Mutations in a minibinder against a TraR/DksA family transcriptional regulator

The binder covered a mostly helical surface of a TraR/DksA family transcriptional regulator from a Verrucomicrobiae bacterium, where small nonpolar side chains lay among charged and polar ones. All structures and binding outcomes described here were computational predictions, and none was measured experimentally.

Target sequence: MTADTLQAYKQRLEAQLGEIRRAVSEHDQGLRDSHSTTVDFTGPDRASELEGLEVENRVLDSEENLIAKIEHALGRIDSGAYGLCEGCGEPIPEARLDAKPSVSLCVDCQSEKEAAEG

Starting sequence of the 73-residue binder: QSLSIAEYFERGADALKRYLDENGPNADPEKALEVAREAMGEIALRKAFAGAKDYKNMSAERKLRYLRAFFSD

Computed backbone of the complex, before any changes:
Amino acid sequence: MTADTLQAYKQRLEAQLGEIRRAVSEHDQGLRDSHSTTVDFTGPDRASELEGLEVENRVLDSEENLIAKIEHALGRIDSGAYGLCEGCGEPIPEARLDAKPSVSLCVDCQSEKEAAEG
Amino acid sequence: QSLSIAEYFERGADALKRYLDENGPNADPEKALEVAREAMGEIALRKAFAGAKDYKNMSAERKLRYLRAFFSD
């Protein structure tokens, strides 16, 4: 992988990290503001409000998982291992990195991992 | 007309995820593949499957698993 291509993937990963960190901050602030509001819980909307909070928590967990994958990929760029499959050691095709620069497995290894998990 | 390949992949991934979320674990693999193809186009789809050496012999179910793994991290 050329140094120019590697730098382009690094810039994409850093941009994605900044965007998702802002989204996490906005969700966290929204949850805090919602809980600090005085709300009358004697009405019929209590269950619906709790469901909304559960959905927001799942979104935050998903975003935190993606942050971890992006940070892992950036660490691999720094160590010189980026673009190599952690499962088999073969180069990850550029098409897959173009689709998801945060991946650490080629398609075959990713497919085997998902089959074992599921 | 001027989207990058990465943007076409993103459109395919989003459309595929939405279709599978709406239709559950028994979603029709051929329909799911068609949804992805319509969203990202033939060129991007062909590039996604370029690493699949046995593509001609793959069932729709295997193609769907491959494509899901292609978009997965």

In the starting model, Ile5 and Phe9 of the binder's first helix rested on the target's Ala95, Asp98 and Ala99 patch. Binder Tyr66, Ala69 and Phe70, in the fourth helix, extended the interface across target Arg96, Val107, Gln110 and Ser111, and the tail residues Ser72 and Asp73 added hydrogen bonds. Each variant was compared with the parent sequence, meaning the best design up to that point. Mutated positions always belong to the binder.

The variant carrying Phe71 to Trp underperformed the parent sequence in predicted binding. Phe71, at the end of the fourth helix, had only grazed target Arg96, Ala99 and Lys100. With Trp, no reliable binding pose emerged, possibly because the larger ring fitted poorly at this edge.

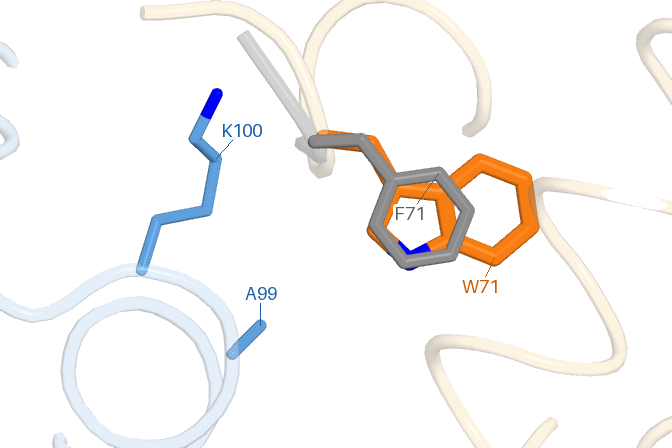
Binder Phe71 to Trp near target Ala99 and Lys100, with the old side chain in gray, the new one in orange and target residues in blue. These views use one predicted model apiece and draw its polar contacts as dashes; only those that persist from model to model count as bonds in the text.

Ala6 to Tyr was a loss for predicted binding. This first-helix alanine had made faint contact with target Arg12 and Asp98, and the variant could not be placed confidently. There may have been too little room for an aromatic ring.

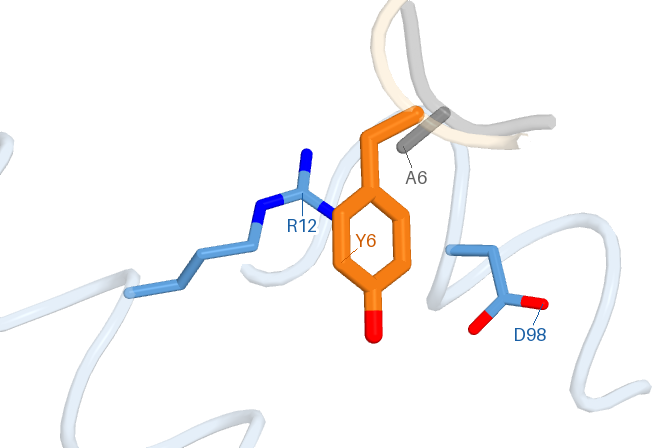
Binder Ala6 to Tyr near target Arg12 and Asp98.

The mutation Phe9 to Tyr tightened the binder's predicted grip and was carried forward. Tyr packed against target Ala95, Asp98 and Ala99 just as Phe had, while binder Asp73 stopped packing against target Lys69. A hydroxyl may suit this partly polar patch, but no new hydrogen bond appeared to explain the gain.

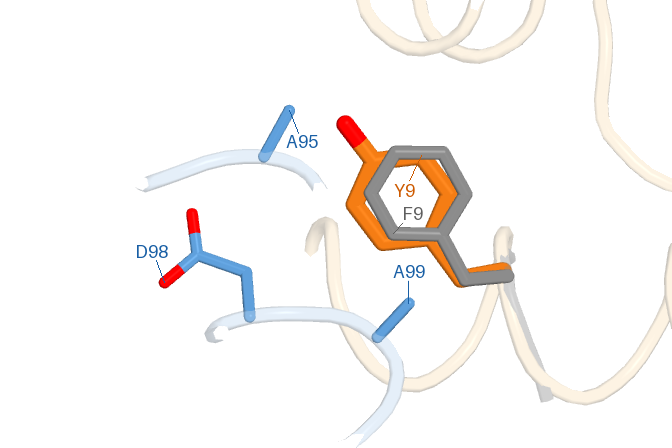
Binder Phe9 to Tyr beside target Ala95, Asp98 and Ala99.

A variant combining Lys47 to Arg with Ala69 to Arg fell far short of the parent sequence in predicted binding. Lys47, in the third helix, had brushed target Ala95, whereas Ala69 had packed against target Gln110 and Ser111 and formed a backbone hydrogen bond to Arg96. No dependable pose remained. A long, charged side chain at position 69 could have crowded the interface, although the two mutations were not separated.

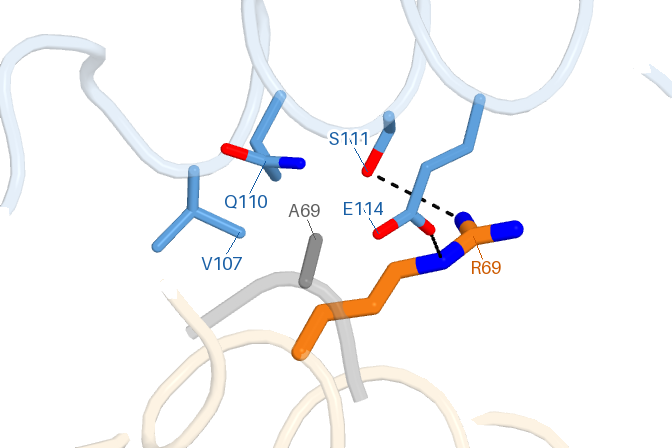
Binder Ala69 to Arg near target Val107, Gln110, Ser111 and Glu114.

Phe71 to Tyr counted as a setback for computed binding. Where Phe had lightly touched target Arg96 and Lys100, Tyr packed against Ala99, and binder Asp73 regained its packing on target Lys69. The added contacts did not explain the decline.

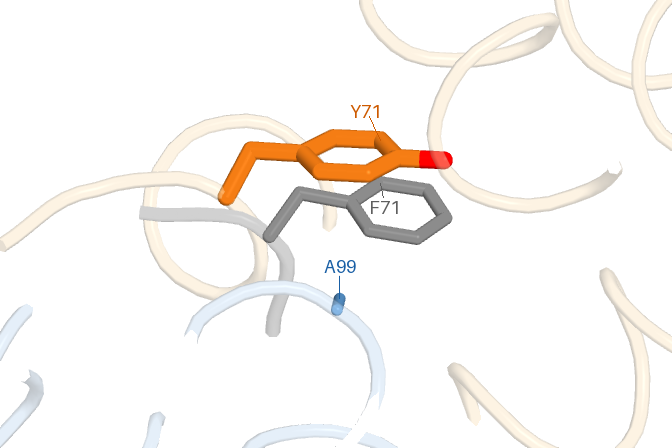
Binder Phe71 to Tyr beside target Ala99.

The binder was next altered by Ala69 to Val and Asp73 to Asn, which strengthened its modelled hold and gave a new parent sequence. Val69 kept the backbone hydrogen bond to target Arg96 and the packing on Gln110, and exchanged Ser111 for Val107. Asn73 kept the backbone bond to target Lys69 but lacked Asp's packing on Lys100 and, in this model, its hydrogen bond to Ser102. Binder Ser72 also lost its packing on target Gln110 and its bond to Glu114. Nonpolar contact between the two valines, or removal of a negative charge, may have outweighed these losses, but neither mutation was tested alone.

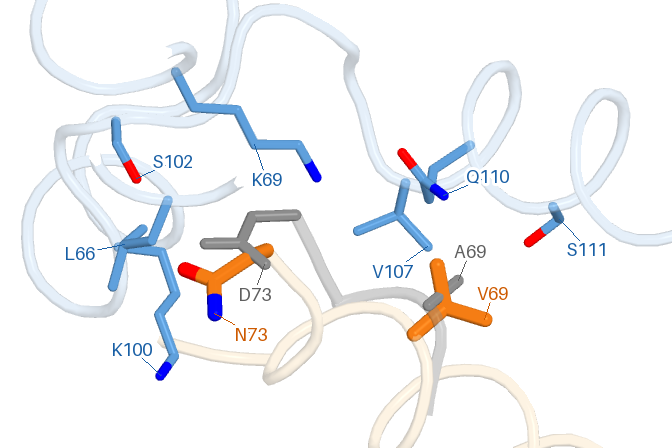
Binder Ala69 to Val and Asp73 to Asn among target Leu66, Lys69, Lys100, Ser102, Val107, Gln110 and Ser111.

The variant with Ser2 to Pro and Ile5 to Pro outperformed the parent sequence in predicted binding, and both mutations were retained. Position 2, in the opening loop, had no persistent target contact with either residue, and Pro5 packed against target Asp98 as Ile had. Proline restricts the backbone and is often tolerated at the start of a helix, so the pair may have stiffened this end of the binder.

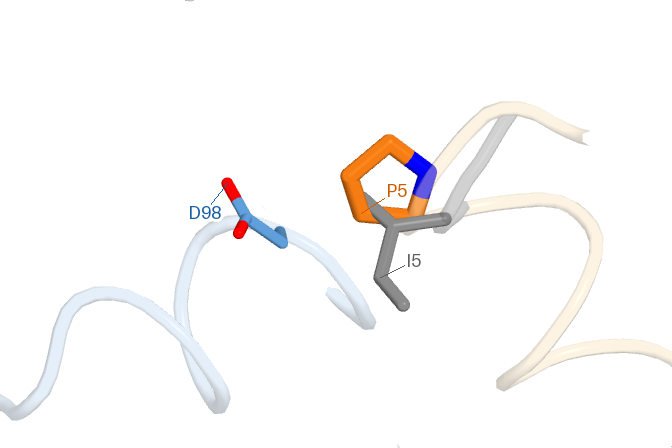
Binder Ile5 to Pro beside target Asp98.

Phe70 to Trp together with Phe71 to Asp was a large loss for predicted binding. Phe70 had packed against target Ala95, Arg96, Ala99 and Val107 and formed a backbone hydrogen bond to Arg96, while Phe71 had only skimmed Lys100. The variant had no trustworthy pose. Trp may have been too large for the site, or replacing the neighboring ring with a charge may have unsettled the helix end.

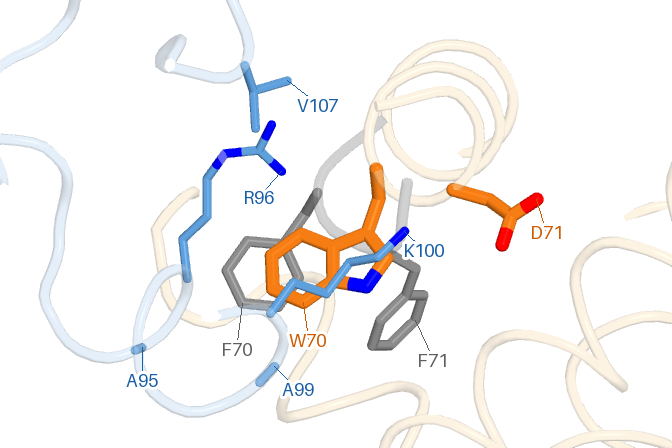
Binder Phe70 to Trp and Phe71 to Asp near target Ala95, Arg96, Ala99, Lys100 and Val107.

Phe71 to Tyr, now applied to the updated parent sequence, greatly loosened the predicted grip. Both rings made only marginal contact with target Lys100, and binder Asn73 gained packing on target Lys69. Again the contacts offered no explanation, leaving open a role for Phe71 in supporting the binder's own structure.

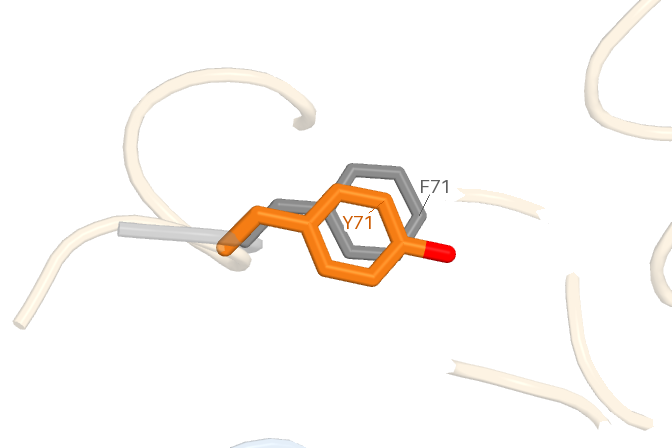
Binder Phe71 to Tyr, with no target residue close enough to be drawn.

The variant carrying Phe70 to Leu and Phe71 to Leu was predicted to bind far less well than the parent sequence. Leu70 still packed against target Arg96 and Val107 but lost both alanines and the backbone hydrogen bond, and Leu71 merely grazed Ala99 and Lys100. Binder Asn73 traded its bonds to target Lys69 and Ser102 for bonds to Arg96 and Glu114 and packing on Gln110. Leucine apparently covered less of the site than the flat ring, although either mutation could have contributed.

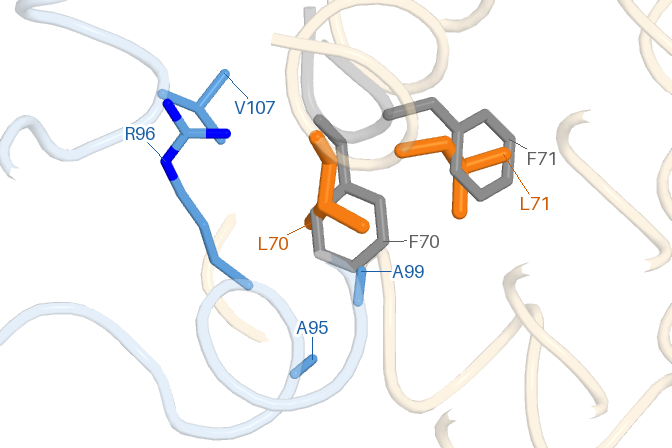
Binder Phe70 to Leu and Phe71 to Leu near target Ala95, Arg96, Ala99 and Val107.

Ala48 to Glu was a major setback for computed binding. This third-helix alanine had been in slight contact with target Ala95, and the variant yielded no reliable pose. A larger, charged side chain was probably hard to accommodate against that nonpolar spot.

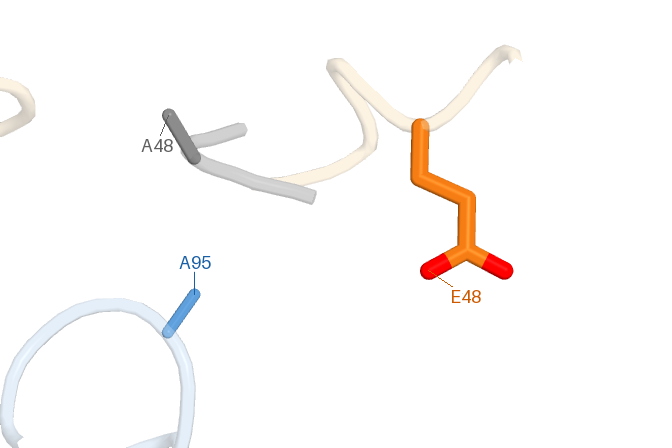
Binder Ala48 to Glu near target Ala95, with the variant laid onto the parent's pose.

Introducing Tyr9 to Lys and Phe70 to Ile sharply weakened the modelled hold. Both original rings had packed against target Ala95 and Ala99, with Tyr9 also reaching Asp98 and Phe70 reaching Arg96 and Val107. The complex could no longer be modelled confidently, plausibly because the alanines lost both covering rings at once.

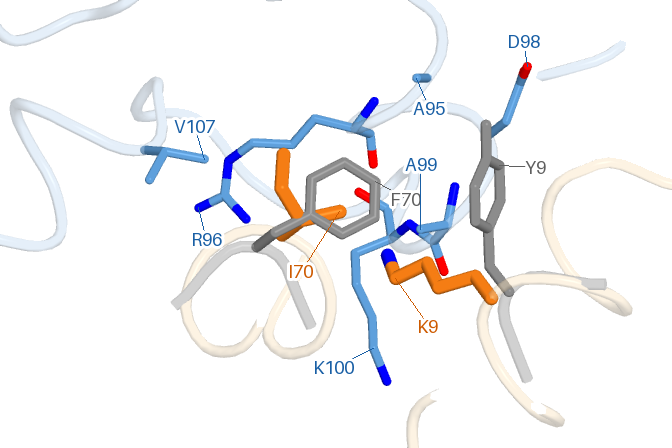
Binder Tyr9 to Lys and Phe70 to Ile, laid onto the parent's pose, near target Ala95, Arg96, Asp98, Ala99, Lys100 and Val107.

The variant with Ala44 to Met surpassed the parent sequence in predicted binding and replaced it. Neither residue at this third-helix position contacted the target consistently. Any benefit was presumably indirect, perhaps through better packing within the binder.

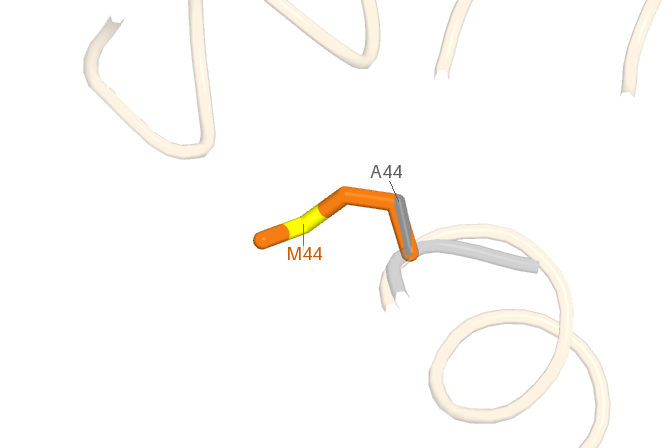
Binder Ala44 to Met, with no target residue close enough to be drawn.

Phe70 to Val was a heavy loss for predicted binding. Without the ring that had spanned target Ala95, Arg96, Ala99 and Val107, no convincing pose was found. This single mutation isolated position 70 and suggested that a small hydrophobic side chain could not fill the site.

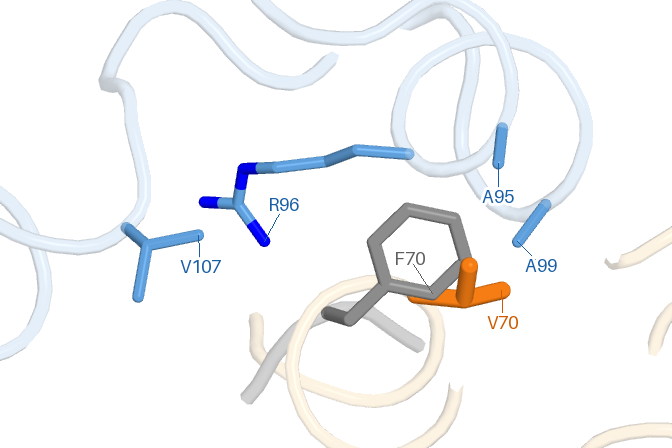
Binder Phe70 to Val near target Ala95, Arg96, Ala99 and Val107.

The mutation Tyr66 to Leu loosened the predicted grip considerably. Tyr66 had packed against target Val107, which Leu scarcely reached. The length and breadth of the ring seemed necessary to maintain this nonpolar contact.

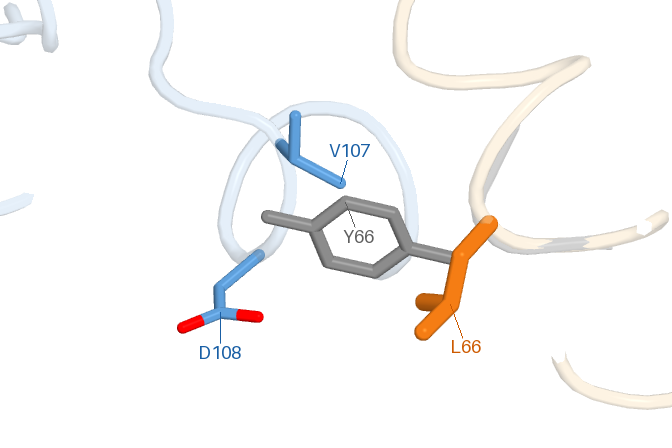
Binder Tyr66 to Leu near target Val107 and Asp108.

A variant combining Phe70 to Glu with Asn73 to Thr performed far below the parent sequence in predicted binding. Glu70 packed against target Arg96 and Val107 and formed a salt bridge with Arg96, but lost both alanines and the backbone hydrogen bond. Thr73 packed against target Gln110 in place of Asn's bonds to Lys69 and Ser102. Binder Tyr9 lost target Ala95 and Asp98, and binder Val69 lost its bond to Arg96. Meanwhile, binder Ala6 gained packing on target Ala99, and binder Phe71 a backbone bond to target Lys100. The interface appeared to have shifted, and the salt bridge did not rescue the pair.

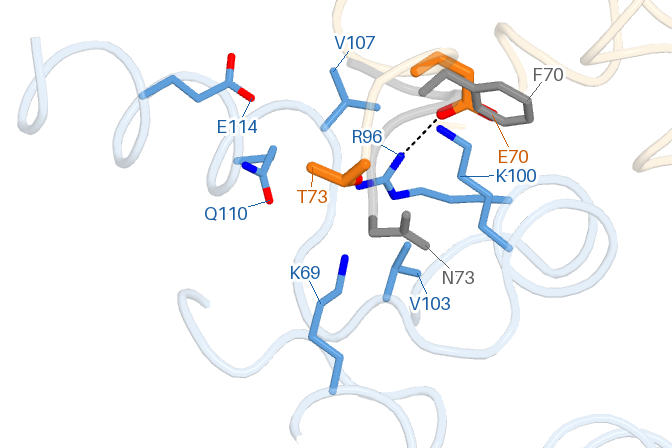
Binder Phe70 to Glu and Asn73 to Thr among target Lys69, Arg96, Lys100, Val103, Val107, Gln110 and Glu114.

The best design overall carried Ser2 to Pro, Ile5 to Pro, Phe9 to Tyr, Ala44 to Met, Ala69 to Val and Asp73 to Asn. It was predicted to bind far better than the starting design, with a confidently modelled interface.

Final sequence: QPLSPAEYYERGADALKRYLDENGPNADPEKALEVAREAMGEIMLRKAFAGAKDYKNMSAERKLRYLRVFFSN

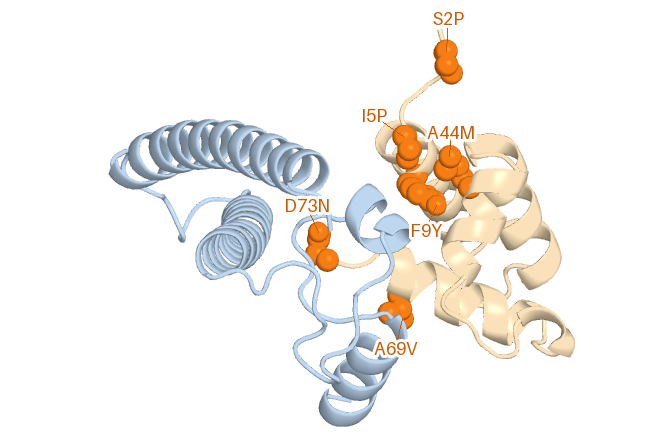
The final complex, with the target in pale blue, the binder in pale orange and side chains that differ from the start as orange spheres.

For this target, the predictions favored aromatic side chains over the nonpolar surface formed by Ala95, Ala99 and Val107. Binder Phe70 spanned all three, Tyr9 covered the alanines and Asp98, and Tyr66 covered Val107. Backbone hydrogen bonds from binder Val69, Phe70 and Ser72 converged on target Arg96, while Asn73 bonded to target Lys69 and Ser102. A compact nonpolar Val69 with a neutral, polar Asn73 was favored as a pair, as were prolines at positions 2 and 5, and Met44 helped without steady target contact.

The predictions disfavored every variant that replaced Phe70 or Phe71, as well as Leu at position 66 and the pairing of Arg47 with Arg69. They also favored keeping binder positions 6 and 48 small, since Tyr at the first and Glu at the second were poorly tolerated even though the original alanines made little contact.